# Mutation by mutation: a minibinder against an HEPN domain-containing protein

The target is an HEPN domain-containing protein, possibly a single domain of it.

Target sequence: MKDEVKNWIDSARYDFETAENLFASGRYIYTVFMCHLSLEKMIKAKIEEITGKAPPRSHDLEYLLSIAGLSPDKEAEIFISEISNLSIVTRYPGDFHRMLKDFSKVRTEFILNKTKEIIEWIKKCLTP

Starting binder sequence: QPTLTREERRHQREMDKEFHDLMQRVAKMPKDDQRALLAKYLAFFKKARARARALRAANGHHGHDDDDDFDDFDMRILMIRLMLAE

The two are predicted to dock like this:
């Protein structure tokens, strides 16, 4: 495993562990932000594995998945679209405050668990 | 989109680690105590962004490409600002 690919994977693991800690402290919107970062880094690990070059600086998970040649199943595709929409609301402060009210513990826990599933799936797509 | 240099990648990794450490510290403290820490790190990350942009410019790259409009530093700085506004 190349050092840069390992760096992406290690950084994604750190971000997900941070998401778990933020969730435990009741910081749900911040949990979702760290989930997005963790997924982004796992996809970037795959991009660097196949290209040998630094991945694009994009935060668009669907774009990054296409570059990585990753084709998630329908359920994961829907989830990624939804988490991308949640992350985009940080560009619109008025919408962000409304979204703070919408992040229940149950919804955030679902996002955390689904994120973990997708991270593990991407890890299986990496070449040993 | 131009490939980041080794120095740019090192700077990006260092700041990513600092952001991760910041969020871990925030997760362990009472919400009432986080504002001062976040404000300090907002200033820190703004300086880090300026350095990243200077490194890009020194390497012949300009920051108005649509793919680069909202870089890693912009996203993290925005998140800190939203946390401060809460």
């Amino acid at each position: 495993m190349k050092d840069e690919v390992k760096n992406w994977i290690d950084s994604a693991r750190y971000d997900f562990e941070t998401a778990e800690n933020l969730f435990a402290s009741g910081r749900y919107i911040y949990t979702v932000f760290m989930c997005h970062l963790s997924l982004e880094k796992m996809i970037k690990a795959k991009i660097e594995e196949i290209t040998g070059k630094a991945p694009p600086r994009s935060h668009d998970l669907e774009y990054l998945l296409s570059i990585a040649g990753l084709s998630p199943d329908k359920e994961a595709e829907i989830f990624i679209s939804e988490i991308s929409n949640l992350s985009i609301v940080t560009r619109y402060p008025g919408d962000f405050h409304r979204m703070l009210k919408d992040f229940s513990k149950v919804r955030t826990e679902f996002i955390l668990n689904k994120t973990k599933e997708i991270i593990e799936w991407i890890k299986k797509c990496l070449t040993p | 989109q131009p490939t980041l240099t080794r120095e740019e990648r090192r700077h990006q990794r260092e700041m990513d680690k600092e952001f991760h450490d910041l969020m871990q510290r925030v997760a362990k403290m009472p919400k009432d105590d986080q504002r001062a820490l976040l404000a300090k790190y907002l200033a820190f990350f703004k300086k880090a962004r300026a350095r990243a942009r200077a490194l890009r410019a020194a390497n012949g790259h300009h920051g108005h490409d649509d793919d680069d409009d909202f870089d890693d530093f912009d996203m993290r700085i925005l998140m800190i600002r939203l946390m401060l506004a809460e």

Every structure and every binding effect described here was computed, not measured in the lab.

## 1. Tyrosine in place of Phe70

Phe70 sat in the binder's loop before its last helix. Its contact with the target was a hydrogen bond from its own backbone to the target's His59, so the aromatic ring was not making the recorded contact. The mutation kept the ring and added a hydroxyl group.

The predicted effect was close to neutral, and Phe70 stayed in the reference. Tyr70 had no lasting contact with the target, and the modelled pose shifted. The binder's Arg13 lost its salt bridge with the target's Glu4, while Arg6 gained one with the same residue. That exchange may be why little changed overall.

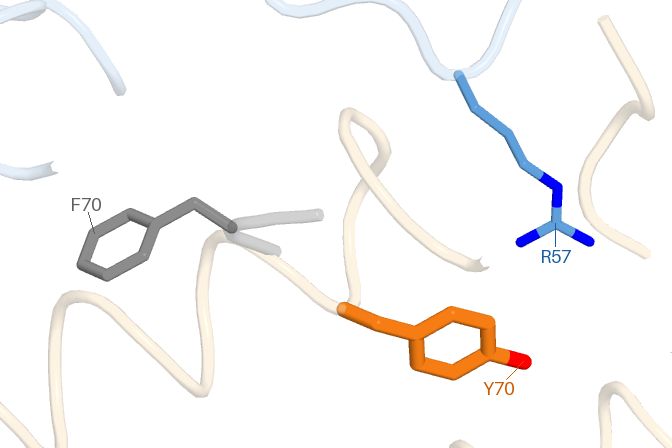
Tyrosine in place of Phe70, near the target's Arg57, with the old side chain in gray, the new one in orange and the target's residues in blue. Here and below, any dashes link polar atoms that lie close in one sampled model; a bond that most other predictions lack is treated as absent in the text.

## 2. Leucine in place of Glu86

Glu86 was the binder's last residue, in a loop at the end of the chain. It made a hydrogen bond to the target's Tyr30. Leucine is similar in size but carries no charge.

This mutation was predicted to diminish binding, so Glu86 was kept. Leu86 made only slight contact with the target's Gly26, Arg27 and Leu100. The pose also moved, and the binder's Asp16 lost both its hydrogen bond to Ser11 and its salt bridge with Lys41. A likely reason is that a nonpolar side chain could not replace the lost hydrogen bond, though the shift may have added to the cost.

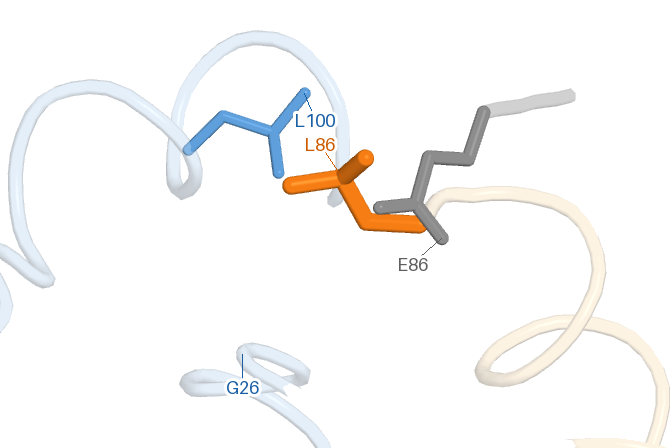
Leucine in place of Glu86, with the target's Gly26 and Leu100.

## 3. Arginine in place of Met83

Met83 lay on the binder's last helix, its side chain against the target's Tyr30. The mutation put a long, positively charged side chain where a flexible, nonpolar one had been.

By the model, the variant was far less likely to bind, and the reference kept Met83. The prediction did not settle on a trustworthy bound arrangement, so there are no new contacts to interpret. Arginine's charge probably suited this spot poorly, with an aromatic ring in front of it and the target's own Arg27 in the neighborhood.

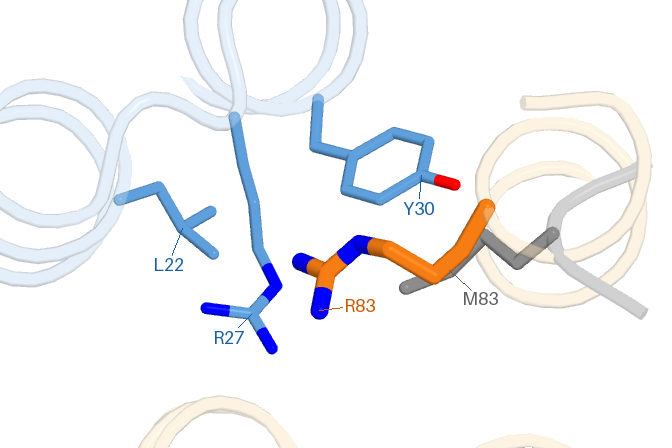
Arginine in place of Met83, laid onto the earlier design's pose, with the target's Leu22, Arg27 and Tyr30.

## 4. Histidine in place of Arg9

Arg9, on the binder's first helix, formed salt bridges with the target's Glu4 and Glu48 and also rested against Glu4 and Ala54. Histidine is shorter and is mostly uncharged at neutral pH.

The model expected a binder of about the same strength, and Arg9 stayed. His9 lay against Glu4, Asn7 and Trp8 instead. The salt bridges were gone, as was the one between the binder's Arg13 and Glu4, but Arg13 gained a hydrogen bond to Asn7. The new contacts with Asn7 and Trp8 may have made up for the lost charge pairing.

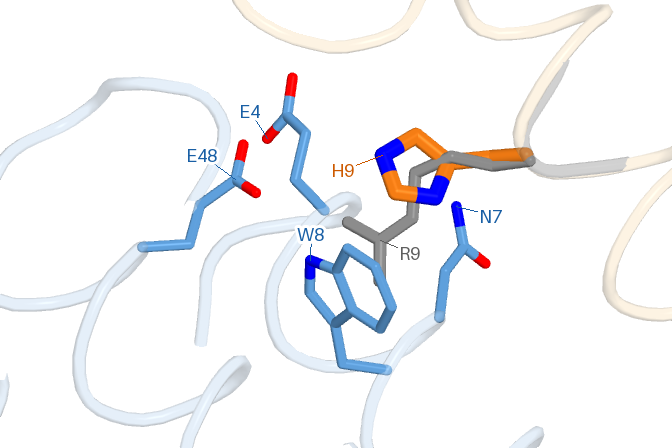
Histidine in place of Arg9, with the target's Glu4, Asn7, Trp8 and Glu48.

## 5. Leucine in place of Phe19

Phe19 was in the middle of the binder's first helix, its ring against the target's Met34. Leucine is smaller and not aromatic, but just as nonpolar.

No real change in binding was predicted, and Phe19 was retained. Leu19 still touched Met34 and reached Thr18 as well. Elsewhere the binder's Asp72 lost its side-chain contacts with His59. The likely reading is that this position needed a nonpolar side chain more than it needed a ring.

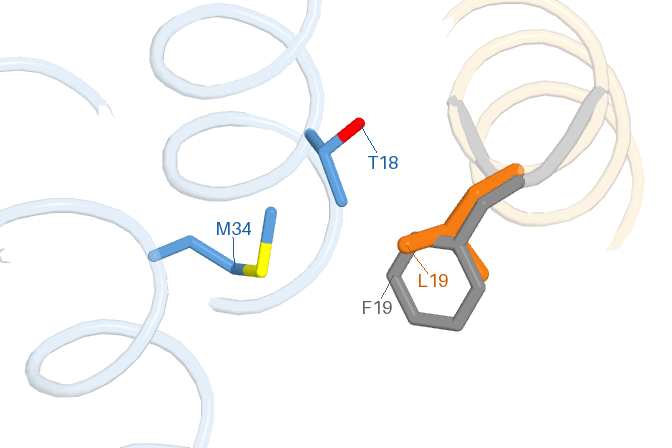
Leucine in place of Phe19, with the target's Thr18 and Met34.

## 6. Threonine in place of His20

His20, next along the same helix, lay against the target's Tyr14. Threonine is smaller, though it keeps some polarity.

The mutation was computed to be unfavorable, and His20 remained. Thr20 touched both Tyr14 and Thr18, so the loss did not come from an empty position. The pose had shifted, however, and the binder's Asp16 lost its contacts with Ser11 and Lys41, while Phe19 came away from Met34. Those losses nearby probably explain the result better than anything Thr20 did itself.

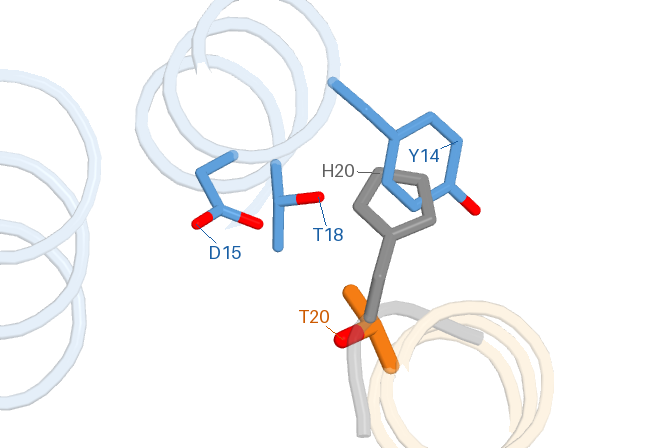
Threonine in place of His20, with the target's Tyr14, Asp15 and Thr18.

## 7. Methionine in place of Glu86

This step returned to the end of the chain, where Glu86 made its hydrogen bond to the target's Tyr30. Methionine is longer and more flexible than the leucine of step 2, but it is also uncharged.

The predicted effect was strongly negative, and Glu86 stayed in place. Met86 settled against the target's Arg27. Again the hydrogen bond to Tyr30 was missing, and again Asp16 lost Ser11 and Lys41. With two nonpolar replacements both expected to weaken binding, a polar or acidic group seems to be preferred here.

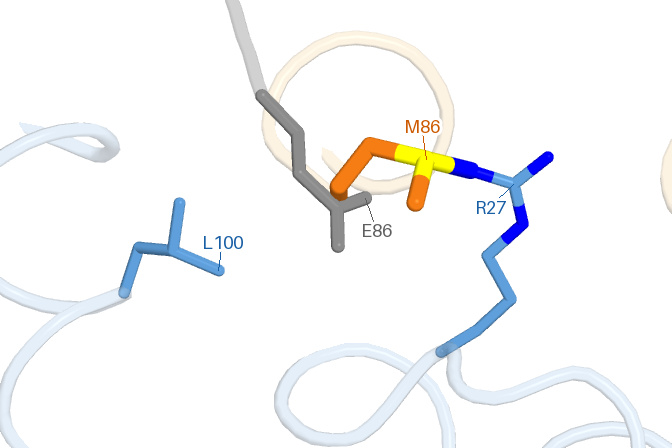
Methionine in place of Glu86, with the target's Arg27 and Leu100.

## 8. Methionine in place of His20

The reference still had His20 against the target's Tyr14. Methionine offered a longer, nonpolar side chain at the same place.

The variant was expected to be a weaker binder, and His20 was kept. Met20 touched Tyr14 and Met34, so it did find nonpolar company. Yet Asp16 once more lost its hydrogen bond to Ser11 and its salt bridge with Lys41, and Phe19 lost Met34. Met20 may have taken over part of the surface that Phe19 had been using.

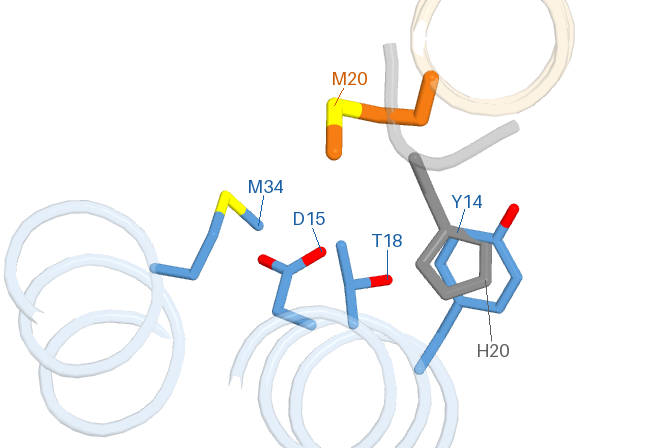
Methionine in place of His20, with the target's Tyr14, Asp15, Thr18 and Met34.

## 9. Isoleucine in place of Leu4

Leu4 was in the loose stretch at the start of the binder, making only faint contact with the target's Ala54 and Arg57. Isoleucine has the same size and the same nonpolar character.

Binding was predicted to stay about where it was, and Leu4 stayed too. Ile4 made a similarly faint contact with Ala54. A few contacts elsewhere dropped out, including that of Leu78 with Thr90. So mild a swap, at a place that contributed so little, would be expected to matter little.

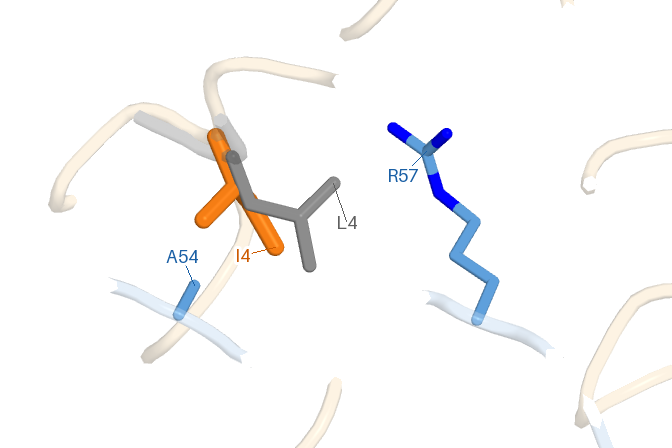
Isoleucine in place of Leu4, with the target's Ala54 and Arg57.

## 10. Arginine in place of Leu78

Leu78 lay on the binder's last helix, against the target's Thr90. The mutation replaced a nonpolar side chain with a long, positively charged one.

It was predicted to boost binding, so Arg78 was carried forward into the reference. Arg78 made a hydrogen bond to the backbone of the target's Arg91 and lay against that residue. The binder's Val26 and Gln34 also gained contacts with Tyr30. Arginine could probably make a polar contact here that leucine could not, even with a like-charged residue alongside.

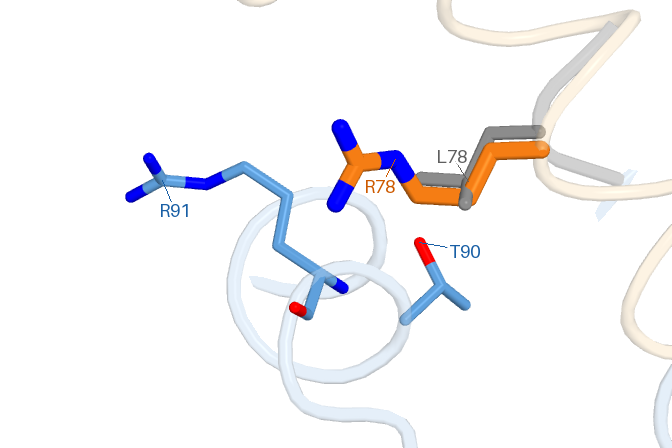
Arginine in place of Leu78, with the target's Thr90 and Arg91.

## 11. Tyrosine in place of Gln1

Gln1, the binder's first residue, made a hydrogen bond from its side chain to the backbone of the target's Arg57. Tyrosine is larger and aromatic.

The predicted effect was negligible, and Gln1 stayed. Tyr1 lay against the target's Pro55 and Pro56 instead. One plausible reading is that ring contact with the prolines made up for the lost hydrogen bond.

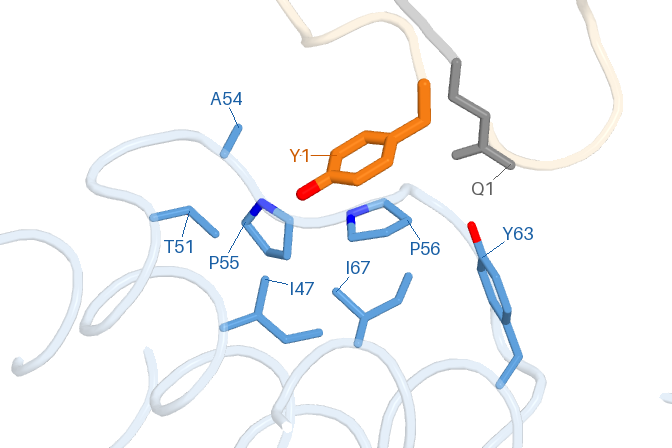
Tyrosine in place of Gln1, with the target's Ile47, Thr51, Ala54, Pro55, Pro56, Tyr63 and Ile67.

## 12. Glutamine in place of Phe19

In the new reference, Phe19 rested against the target's Phe33 as well as Met34. Glutamine is polar and lacks the ring.

The model made this variant a much weaker binder, and Phe19 was kept. Gln19 had only slight contact with Thr18 and Met34, the pose shifted, and the neighboring His20 lost its hydrogen bonds to Tyr14 and Thr18. Leucine at this position had been about neutral in the earlier reference, so the polarity of glutamine is the likelier problem, not simply the loss of the ring.

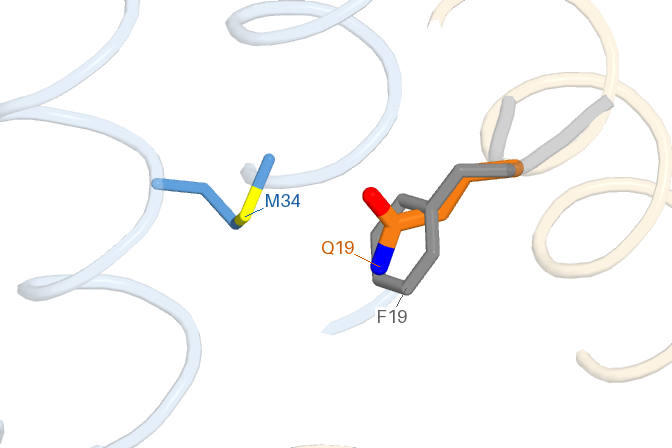
Glutamine in place of Phe19, with the target's Met34.

## 13. Isoleucine in place of Leu82

Leu82 was on the binder's last helix, against the target's Phe96. Isoleucine carries the same nonpolar bulk in a different shape.

Predicted binding was essentially unchanged, and Leu82 remained. Ile82 kept the contact with Phe96, which fits the result: one nonpolar side chain had stood in for another.

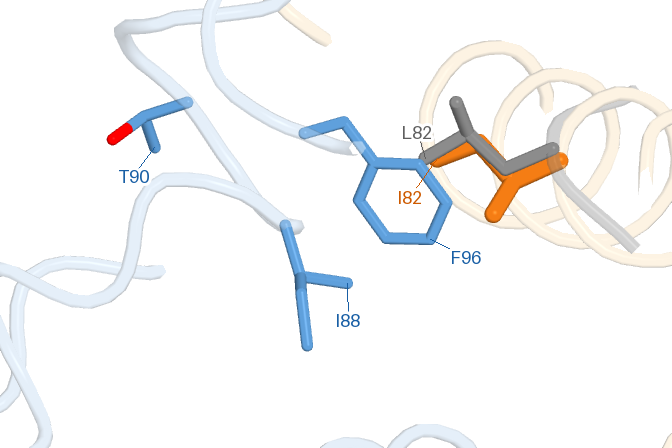
Isoleucine in place of Leu82, with the target's Ile88, Thr90 and Phe96.

## 14. Tyrosine in place of Arg76

Arg76, also on the last helix, lay against the target's Leu37 but was close to Lys41, which has the same charge. Tyrosine removed that charge.

The model saw no clear gain or loss, and Arg76 stayed. Tyr76 had no lasting contact with the target. Relief from the repulsion with Lys41 may have balanced the lost contact with Leu37, although hydrogen bonds also shifted around the binder's His20.

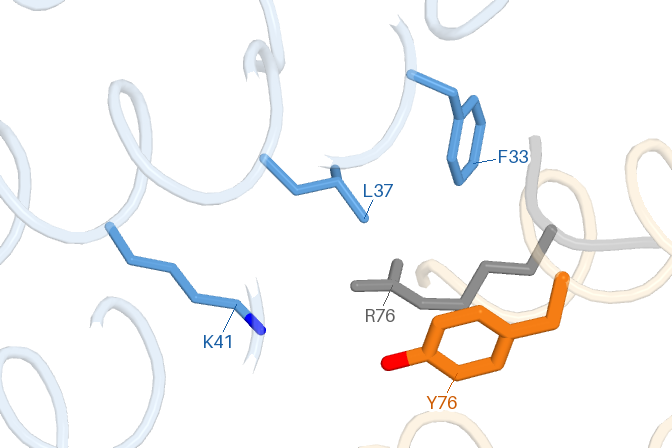
Tyrosine in place of Arg76, with the target's Phe33, Leu37 and Lys41.

## 15. Glutamine in place of Phe70

Phe70 still made its backbone hydrogen bond to the target's His59, and in this reference it also lay against Arg91. Glutamine replaced the ring with a polar chain.

Computed binding came out level, and Phe70 was retained. Gln70 was only loosely near Arg57, Ser58 and His59. Together with the tyrosine of step 1, this suggests that the side chain at position 70 counted for little.

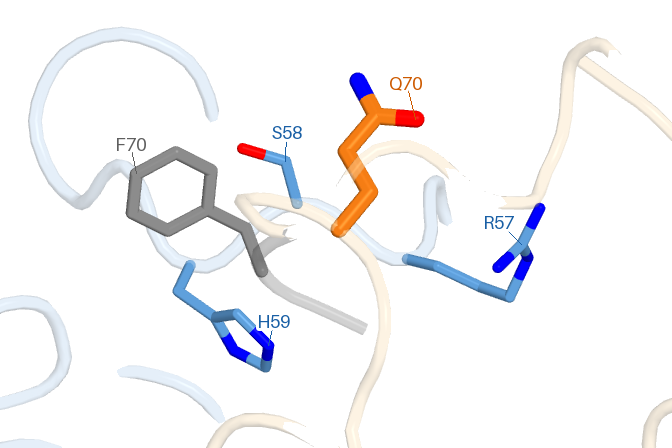
Glutamine in place of Phe70, with the target's Arg57, Ser58 and His59.

## 16. Tyrosine in place of Arg78

Arg78, carried forward from step 10, made its hydrogen bond to the backbone of the target's Arg91. Tyrosine can also form hydrogen bonds, but it is bulkier and uncharged.

The variant was less likely to bind, by the model, and Arg78 stayed. Tyr78 made a hydrogen bond to the backbone of Pro93 and lay against Pro93 and Phe96. The pose shifted, and contacts of Phe19 and His20 on the first helix were lost. The new local contacts looked reasonable, so the cost may have come from the shift.

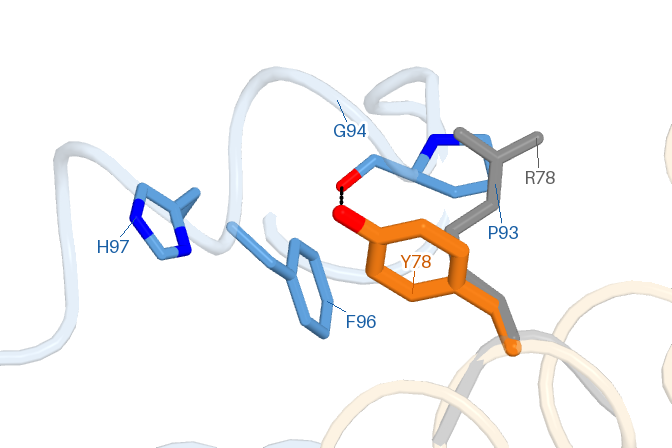
Tyrosine in place of Arg78, with the target's Pro93, Gly94, Phe96 and His97.

## 17. Aspartate in place of Val26

Val26, near the end of the first helix, made a backbone hydrogen bond to the target's Arg27 and rested against Arg27 and Tyr30. Aspartate put a negative charge there.

The mutation was computed to be unfavorable, and Val26 was kept. Although Arg27 is positively charged, Asp26 formed no stable contact with the target. The pose moved, and Phe19 lost both Phe33 and Met34. The loss of a nonpolar side chain beside Tyr30 probably contributed.

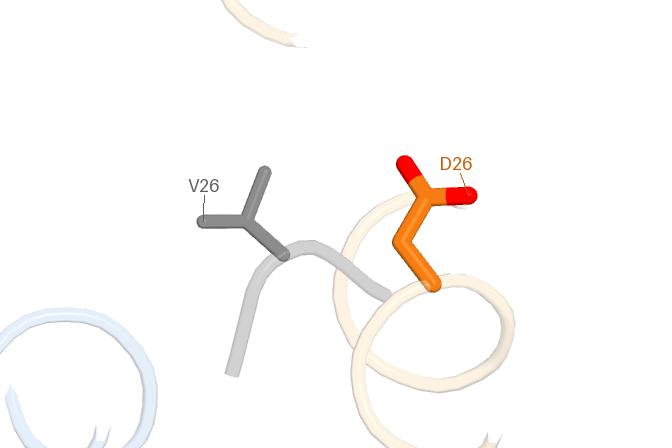
Aspartate in place of Val26, with no target residue close enough to be drawn.

## 18. Arginine in place of His20

By now His20 made hydrogen bonds to the backbone of the target's Tyr14 and to Thr18, and it also lay against Tyr14. Arginine is longer and fully charged.

The predicted effect was positive, and Arg20 joined Arg78 in the reference. Arg20 formed a salt bridge with Asp15 and a hydrogen bond to Ser11, while still touching Tyr14 and Thr18. It came close to the like-charged Lys41, but the pairing with Asp15 probably outweighed that. Neither threonine nor methionine could have offered such a pairing.

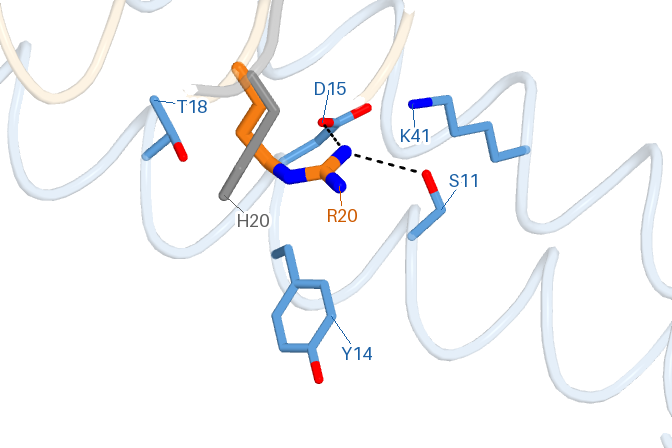
Arginine in place of His20, with the target's Ser11, Tyr14, Asp15, Thr18 and Lys41.

## 19. Lysine in place of Arg78

Arg78 still made its hydrogen bond to the backbone of the target's Arg91. Lysine kept the positive charge on a different end group.

The model placed the two about level, and Arg78 stayed. Lys78 only brushed Thr90 and Arg91, without the hydrogen bond. That bond therefore may not account for the whole benefit seen in step 10, and the contacts do not show what else does.

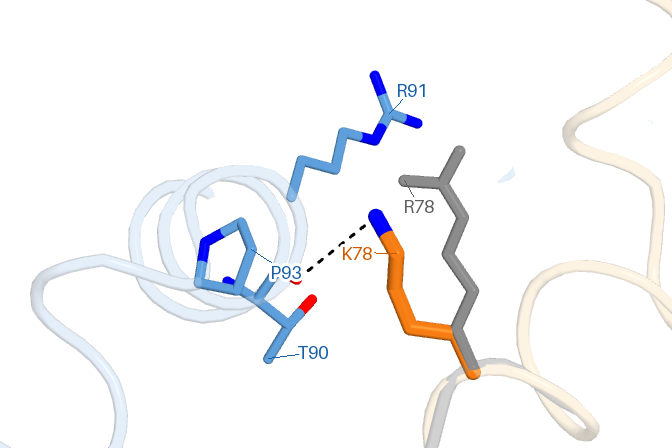
Lysine in place of Arg78, with the target's Thr90, Arg91 and Pro93.

## The best design

The best design was the reference from step 18, which differed from the start by two mutations: arginine in place of Leu78 and arginine in place of His20. It was predicted to be a far stronger binder than the starting design.

Final binder sequence: QPTLTREERRHQREMDKEFRDLMQRVAKMPKDDQRALLAKYLAFFKKARARARALRAANGHHGHDDDDDFDDFDMRIRMIRLMLAE

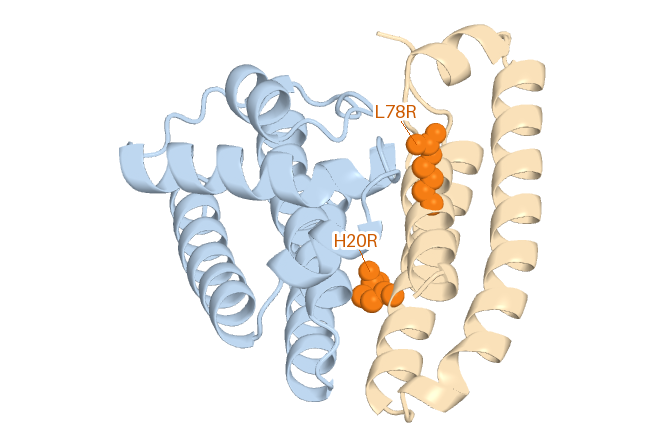
The whole final complex, with the target in pale blue, the binder in pale orange and the side chains that differ from the start as orange spheres.

## What this target wants from a binder

The predictions favor a nonpolar core facing the target's Tyr30, Phe33, Met34 and Phe96. Position 19 accepted phenylalanine or leucine but not glutamine, and position 82 accepted leucine or isoleucine. Methionine at 83 and valine at 26 were both preferred to the single charged replacement tried at each.

Around that core, charge has to match its surroundings. Position 20 favored arginine, which can pair with the target's Asp15; histidine was next, and threonine and methionine were worse. Position 78 favored arginine or lysine over leucine, while tyrosine lost ground to arginine. At position 86, glutamate was better than leucine or methionine, probably because of its hydrogen bond to Tyr30.

Asp16 is worth protecting as well. It was never mutated, but its contacts with Ser11 and Lys41 vanished in several of the weaker variants, though whether as cause or consequence is unclear.

Positions 1, 4, 9, 70 and 76 tolerated the few changes tried, so they appear to be freer choices. What the predictions advise against is a charged or polar side chain set into the nonpolar core, or a nonpolar one at position 20 or 86.